Researcher: The target is an interleukin family protein from Clupeocephala: MFTTNLILGSLLLLVHCRSAVSRKVDCTERCCLFVENVPGKLKNLRVLFQDIKGYYEDNDDLESVLLDDGVFQNFKSRYGCHAVNDVLRFYRDTVLPAAMNDTLKNEQFKLSIDSIGQTFKTLMRDILACRNYFSCVEPFDIKNIVKSYNGMESKGMFKAMGELDVLFNYIEEYLASKRRRH

The starting minibinder is: SEEADDALTRYYRDEAIAELRAVLAADGDGSDGGRAKKRRKVKKLLRMIKFKSDVLDERARERAARQ

Co-folded model of the target and the binder:
Amino acid sequence: MFTTNLILGSLLLLVHCRSAVSRKVDCTERCCLFVENVPGKLKNLRVLFQDIKGYYEDNDDLESVLLDDGVFQNFKSRYGCHAVNDVLRFYRDTVLPAAMNDTLKNEQFKLSIDSIGQTFKTLMRDILACRNYFSCVEPFDIKNIVKSYNGMESKGMFKAMGELDVLFNYIEEYLASKRRRH
Amino acid sequence: SEEADDALTRYYRDEAIAELRAVLAADGDGSDGGRAKKRRKVKKLLRMIKFKSDVLDERARERAARQ
Repeated sequence: MFTTNLILGSLLLLVHCRSAVSRKVDCTERCCLFVENVPGKLKNLRVLFQDIKGYYEDNDDLESVLLDDGVFQNFKSRYGCHAVNDVLRFYRDTVLPAAMNDTLKNEQFKLSIDSIGQTFKTLMRDILACRNYFSCVEPFDIKNIVKSYNGMESKGMFKAMGELDVLFNYIEEYLASKRRRH
Repeated sequence: SEEADDALTRYYRDEAIAELRAVLAADGDGSDGGRAKKRRKVKKLLRMIKFKSDVLDERARERAARQ
């Protein structure tokens, strides 16, 4: 049961953060356009995630966190867009395929997971193509995330899928911070 | 009015965090599967609110630094 203060606090944080991210910029350059279009892509990803969220969160019984604050600090570091891309690649190559191979036969889930994967491919391509815009210079190694995921064995897939909304929030703030600094 | 909006957001942020912490303290480490699931959902919500709160605070610092 959630109180009025919790609901208002959550809504005000969402509105306040979104209004600063959502300012319009008139641009025609590819990387500027990419950054301007990211809020729409994330909105679509959140809609797709809502279709599957309950299943993965309800089946995640682990107390540990996969995408912790350290992951976001790597996004903010000089690893920057390489860290974002490596996490997206981990999801595309390991987590999303494992979710597709899950024994549940739900065609709507498969369509949503496939659509998330296609969007991740597009994000990865654009982030890499715009690496000079993001000023990311150091390669990134996601060994800690992969090690944590593998240590969770079969439960890792549910944890990682259930944390997709965390990933979207991290990517959103990373890209919004780059908009503010340009 | 940005200062007024920031103050209102900080007020409800602090209240929301306090309420979530109180829920976690009252529930303890229940052995019941339903209570454990509820506790995990509350912990995730607290983590998400704390992240958004940190974003708010960072943006406020950036605005102050530009003055």

Modeller: All structures and binding outcomes here are computed, with no experimental measurement behind them.

Researcher: Does the binder's Lys44→Asn mutation make it bind more tightly than the starting design, our reference?

Modeller: No, predicted binding is weaker. Lys44, in the binder's second helix, forms salt bridges with target Glu57 and Asp165 and hydrogen-bonds to the Gly162 backbone. Short, neutral asparagine holds none of these, probably lacking the reach and charge for this acidic patch. Lysine stays.

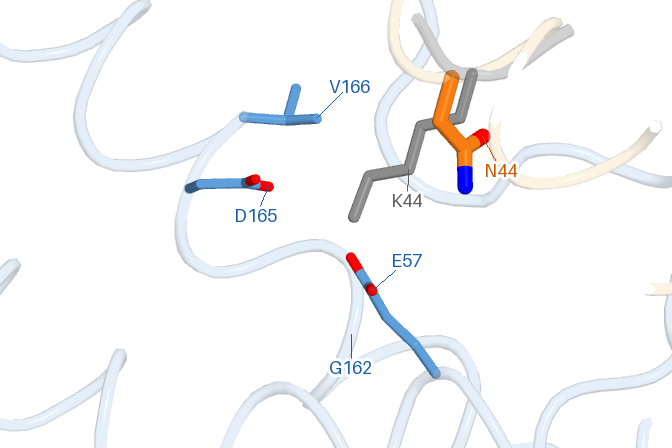
Lys44→Asn near Glu57, Gly162 and Asp165, with the old side chain gray, the new one orange and target residues blue. Each close-up shows one of several predicted models, with close polar atoms joined by dashes; the text follows the consensus of the predictions, so the two can differ.

Researcher: Rank Met48→Gln against the reference.

Modeller: They look equivalent in the predictions, so methionine stays. One turn along from Lys44, it lies against target Asp165 and Val166. The similarly sized glutamine keeps only Val166, which apparently suffices.

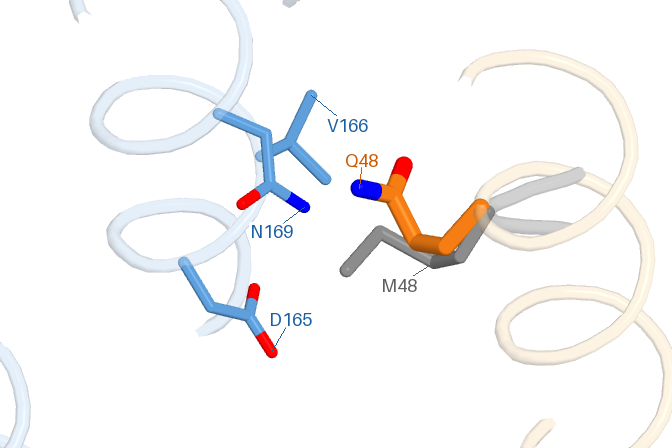
Met48→Gln near target Asp165, Val166 and Asn169.

Researcher: What is the combined consequence of Thr9→Tyr, Glu19→Ala and Phe51→Tyr?

Modeller: Reduced predicted binding, so none is kept. In the first helix, Tyr9 adds target Cys17 to its Leu13 contact, while Ala19 trades a hydrogen bond with target Thr3 for contact with Leu6. Phe51 nestles among target Phe72, Asn169, Tyr170 and Glu173; tyrosine loses Glu173 but hydrogen-bonds to the Asn169 backbone. The binder also shifts, and the blame can't be assigned.

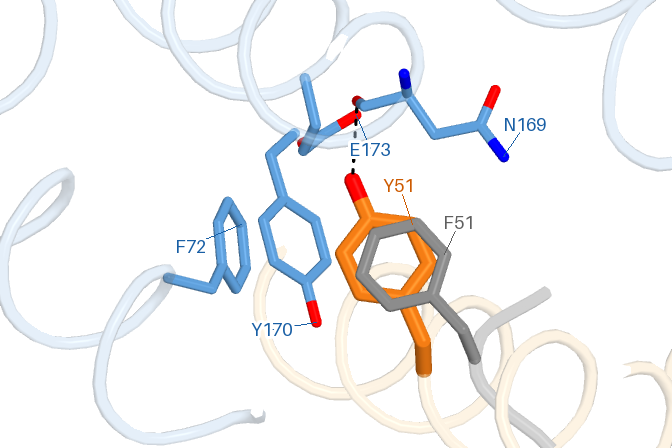
Phe51→Tyr among target Phe72, Asn169, Tyr170 and Glu173.

Researcher: Tighter or looser after Lys37→His and Arg40→Asn?

Modeller: Neither, as modelled, and the reference stands. His37 rests against target Asp58, which lysine only grazed. Asn40 loses arginine's salt bridge to target Glu63 but hydrogen-bonds to the loop backbone at Asp60 and Leu62. Gains and losses may cancel.

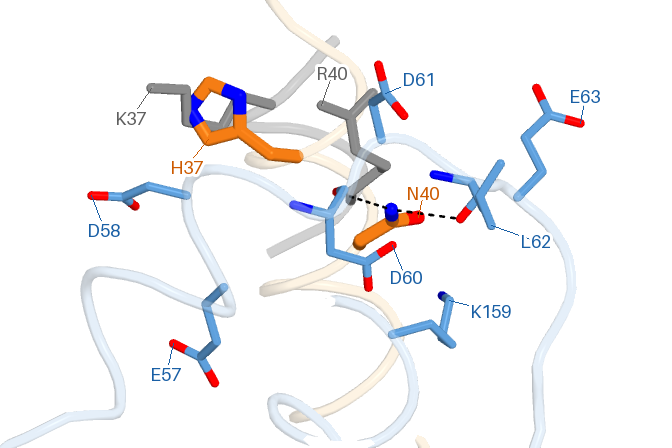
Lys37→His and Arg40→Asn near target Asp58, Asp60, Leu62 and Glu63.

Researcher: Do Phe51→Trp and Glu62→Asp tighten binding?

Modeller: No, predicted binding is essentially unchanged, and we keep neither. Tryptophan meets the same target residues as phenylalanine, suggesting room for a larger ring. Near the end of the second helix, the shorter Asp62 loses the salt bridge to target Arg180.

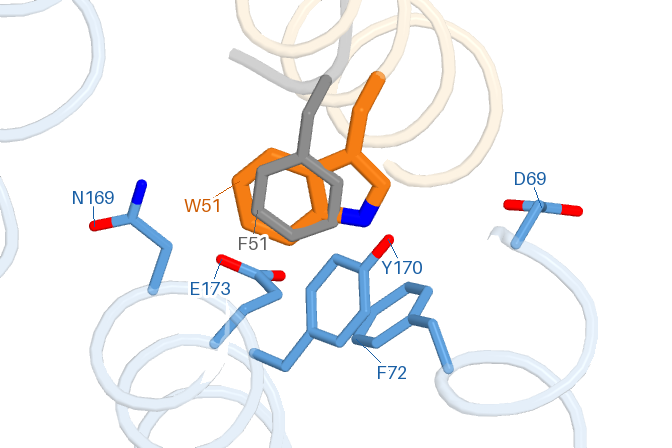
Phe51→Trp among target Phe72, Asn169, Tyr170 and Glu173.

Researcher: Which binds more strongly, the reference or a variant with Tyr11→Glu and Arg35→Val?

Modeller: The variant appears stronger in the predictions and becomes the reference. Neither position has a steady target contact before or after, so the effect seems indirect. The binder repositions: its first helix now hydrogen-bonds to target Asn169 through Tyr12 and pairs Glu15 with target Lys53. Binder contacts with target Leu6, Leu13 and His16 are lost.

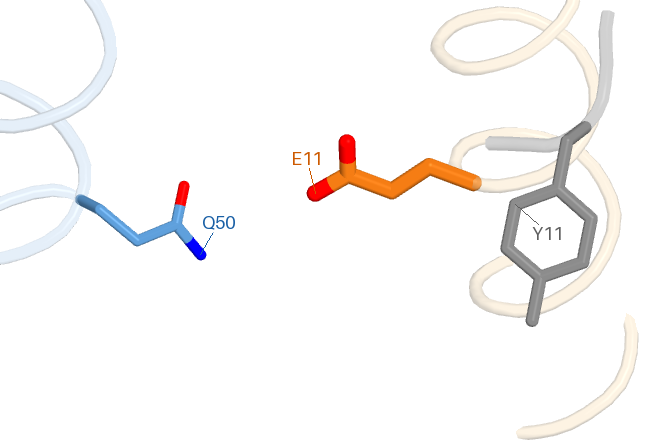
Tyr11→Glu near target Gln50, with the old binder laid onto the new pose.

Researcher: Summarise the effect of Lys44→Asn, Phe51→Tyr and Glu58→Pro.

Modeller: Greatly reduced predicted binding, with no reliable placement of the binder, so all are dropped. Asn44 already hurt alone. Proline also removes the acid that paired with target Lys76 and may distort the second helix, though the individual effects aren't separable.

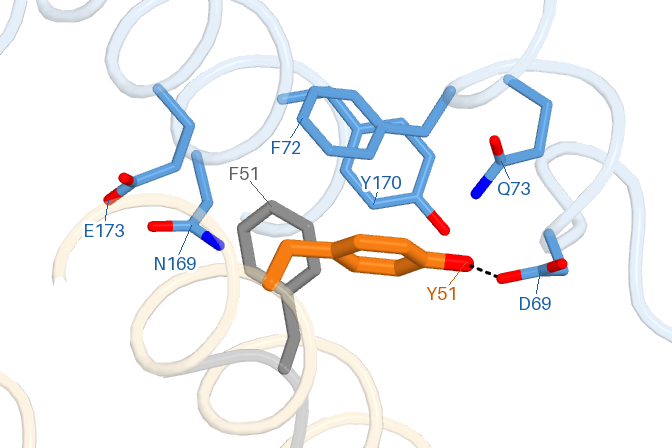
Phe51→Tyr near target Phe72, Asn169, Tyr170 and Glu173.

Researcher: Tighter or looser with Glu2→Met and Lys44→Ile?

Modeller: Looser, by prediction, and both are discarded. Position 2 goes from no steady contact to brushing target Ser19, and the binder moves. Ile44 gives up lysine's salt bridges and hydrogen bond, only skimming target Val166. Given the asparagine result, that is the likelier cause.

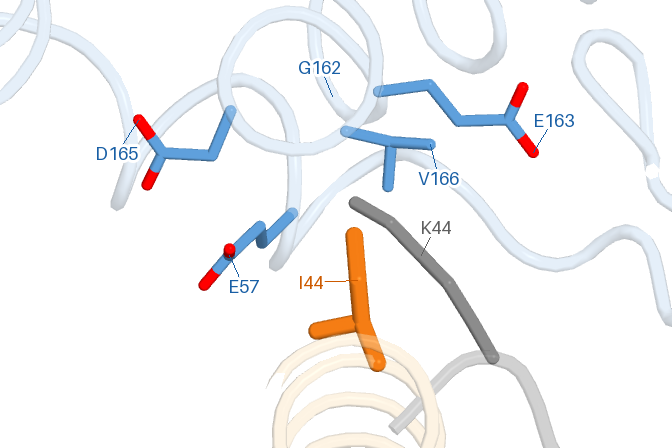
Lys44→Ile near target Glu57, Gly162, Asp165 and Val166.

Researcher: Does Glu3→Ala bind more tightly?

Modeller: No, computed binding is about the same. Neither side chain engages the target from this spot at the start of the first helix. Glutamate stays.

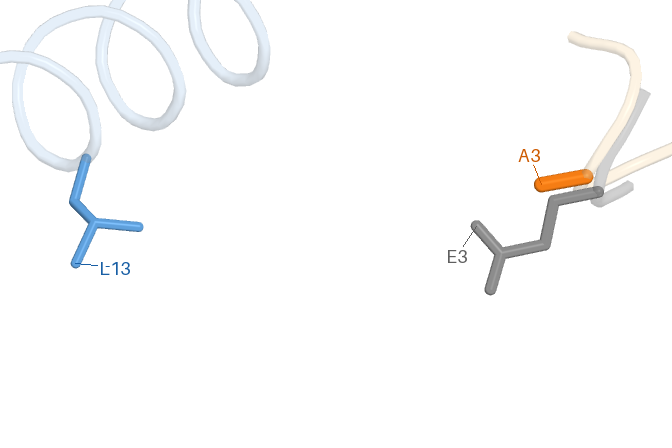
Glu3→Ala with target Leu13.

Researcher: How does Glu3→Lys rank?

Modeller: Level with the reference in the predictions, so it isn't adopted. Lysine finds no steady partner either, and charge seems unimportant here.

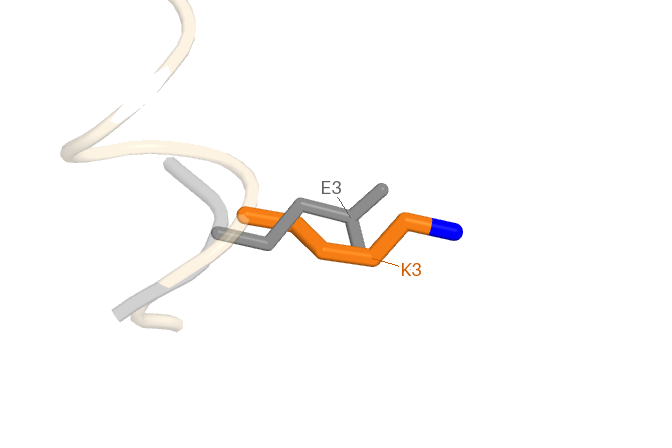
Glu3→Lys, with the old binder laid onto the new pose and no target residue close enough to draw.

Researcher: What follows from Leu8→Met and Glu11→Gln?

Modeller: Unaltered predicted binding, and the reference holds. Methionine leans on target Arg46 as leucine does, and position 11 still has no steady contact. The earlier gain therefore seems not to require a negative charge there.

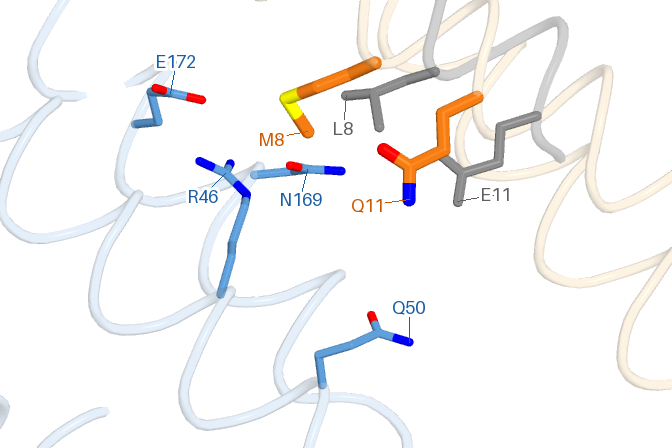
Leu8→Met and Glu11→Gln near target Arg46, Gln50, Asn169 and Glu172.

Researcher: Tighter or looser after Lys41→Leu?

Modeller: Looser in the model, so lysine stays. Leucine keeps the contact with target Glu57 but cannot form the salt bridge to target Asp58. The binder shifts, and its Tyr12 and Glu15 lose their links to target Asn169 and Lys53. That salt bridge may help position the whole binder.

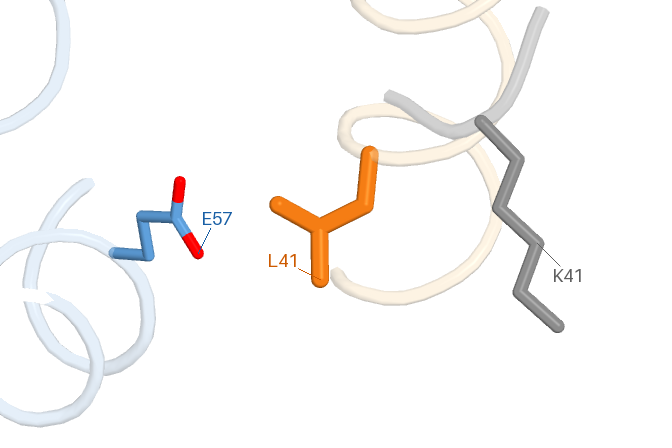
Lys41→Leu beside target Glu57, with the old binder laid onto the new pose.

Researcher: Do Arg47→Leu and Glu58→Ala strengthen binding?

Modeller: No, predicted binding is far weaker, and neither is kept. Arg47 reaches Val65 in a target loop, whereas leucine meets target Val166 instead. Ala58 loses the salt bridge to target Lys76. Either loss could matter, since both remove a long, charged side chain from the second helix.

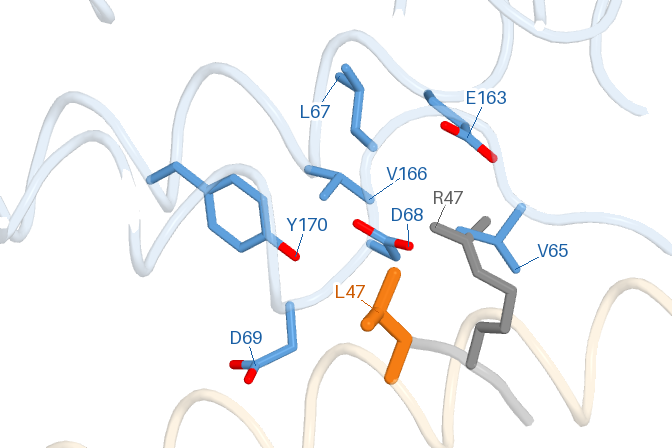
Arg47→Leu near target Val65, Leu67, Val166 and Tyr170.

Researcher: Rank Glu15→Asp, Lys41→Glu and Glu62→His together against the reference.

Modeller: The reference is predicted to bind more strongly and stays. The binder shifts, and every mutated position loses its salt bridging: 15 to target Lys53, 41 to Asp58, and 62 to Arg180 and Arg181. Glu41 plausibly repels the target's acids, consistent with the leucine result, but it isn't isolated here.

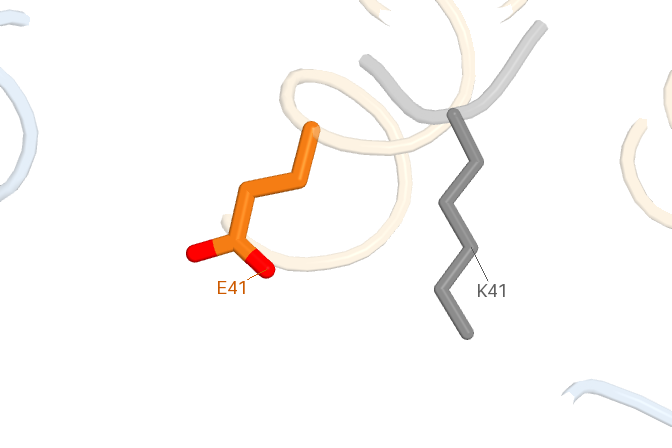
Lys41→Glu, with the old binder laid onto the new pose and no target residue close enough to draw.

Researcher: What is the consequence of Leu8→Gln and Phe51→Lys?

Modeller: Sharply reduced predicted binding, without a dependable docked arrangement, so both go. Leu8 had rested on target Arg46, and Phe51 against target Phe72 and Tyr170. I suspect chiefly the exchange of a ring for a charge in that aromatic site.

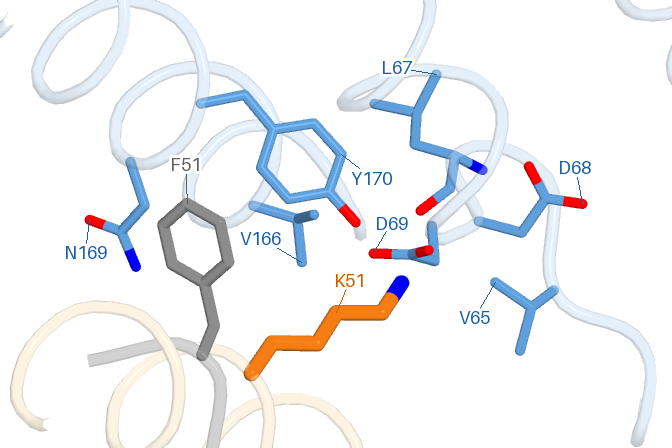
Phe51→Lys near target Val166, Asn169 and Tyr170, with the variant laid onto the earlier design's pose.

Researcher: Tighter or looser with Leu8→Pro, Ala25→Gly and Lys37→Leu?

Modeller: Tighter, as predicted, making this the reference. Pro8 loses target Arg46, position 25 has no steady contact either way, and Leu37 touches target Asp58 as lysine did. These contacts don't explain the gain. Elsewhere, binder Glu19 replaces Glu15 as the partner of target Lys53, and binder Lys52 gains a hydrogen bond to target Asn169.

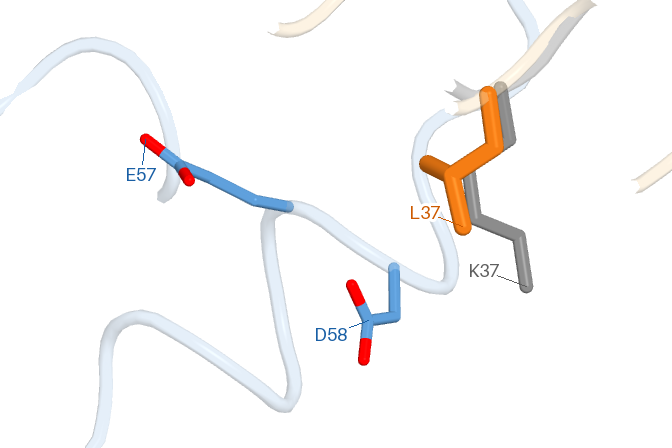
Lys37→Leu beside target Glu57 and Asp58.

Researcher: Does a variant with Lys44→Tyr, Phe51→Trp and Lys52→Gln bind more tightly?

Modeller: No, predicted binding is essentially unchanged, and the reference remains. Tyr44 loses the salt bridges, yet hydrogen-bonds to target Asp165 and the Gly162 backbone and lies along Glu163 and Val166. Its reach and hydroxyl may supply what asparagine and isoleucine could not. Trp51 keeps the ring's contacts, while Gln52 loses a salt bridge to target Glu172 but also an unfavorable proximity to target Arg46.

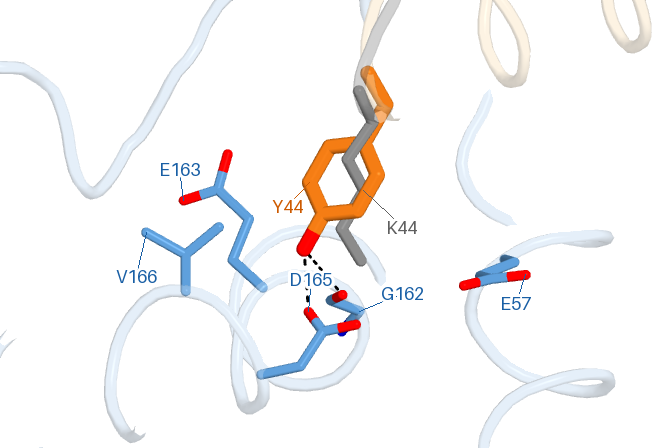
Lys44→Tyr near target Glu57, Gly162, Glu163, Asp165 and Val166.

Researcher: How does Pro8→Leu rank?

Modeller: The variant is predicted to be stronger and is adopted. Proline had no steady contact, and the restored leucine only brushes target Pro39 and Glu172. Binder Tyr12 moves from target Asn169 to Glu172. Leucine probably suits the first helix better, since proline lacks a backbone hydrogen-bond donor. This also suggests the earlier gain came from Gly25, Leu37 or both.

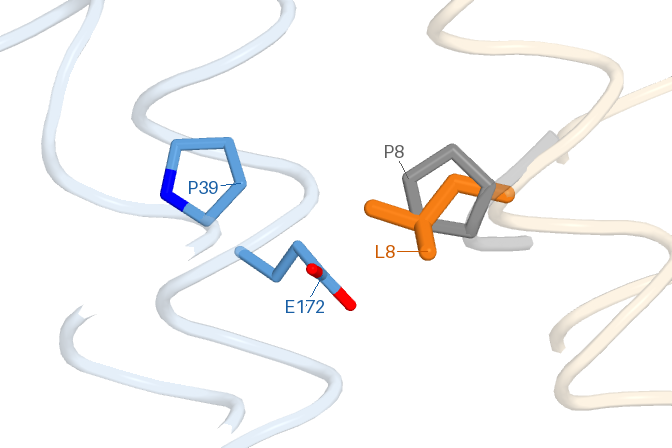
Pro8→Leu near target Pro39 and Glu172.

Researcher: Which design is best overall?

Modeller: This last one, with a confidently modelled interface and far better predicted binding than the start. It carries Tyr11→Glu, Ala25→Gly, Arg35→Val and Lys37→Leu: SEEADDALTREYRDEAIAELRAVLGADGDGSDGGVALKRRKVKKLLRMIKFKSDVLDERARERAARQ

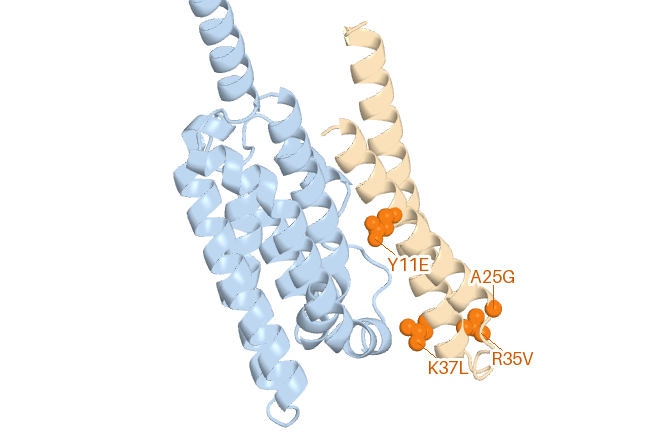
The final complex, with the target pale blue, the binder pale orange and side chains that differ from the start as orange spheres.

Researcher: What does this target want from a binder?

Modeller: The predictions favor a second helix that presents positive charges to the target's acidic patch: Lys41 to Asp58, and Lys44 to Glu57 and Asp165. Tyrosine at 44 was tolerated alongside other mutations. They also favor phenylalanine or tryptophan at 51, against target Phe72 and Tyr170. Binder Arg47, which now hydrogen-bonds to target Tyr170 and the Leu67 backbone, and binder Glu58, paired with target Lys76, are best kept, although their individual importance is unresolved.

The first helix contributes Tyr12 against target Arg46 and Glu172, and Glu19 against target Lys53. Binder positions 3 and 48 look more forgiving, and positions without steady contacts can still influence the fit. The predictions argue against losing the positive charge at 41, short or purely hydrophobic residues at 44, proline at 8 and, less certainly, lysine or tyrosine at 51.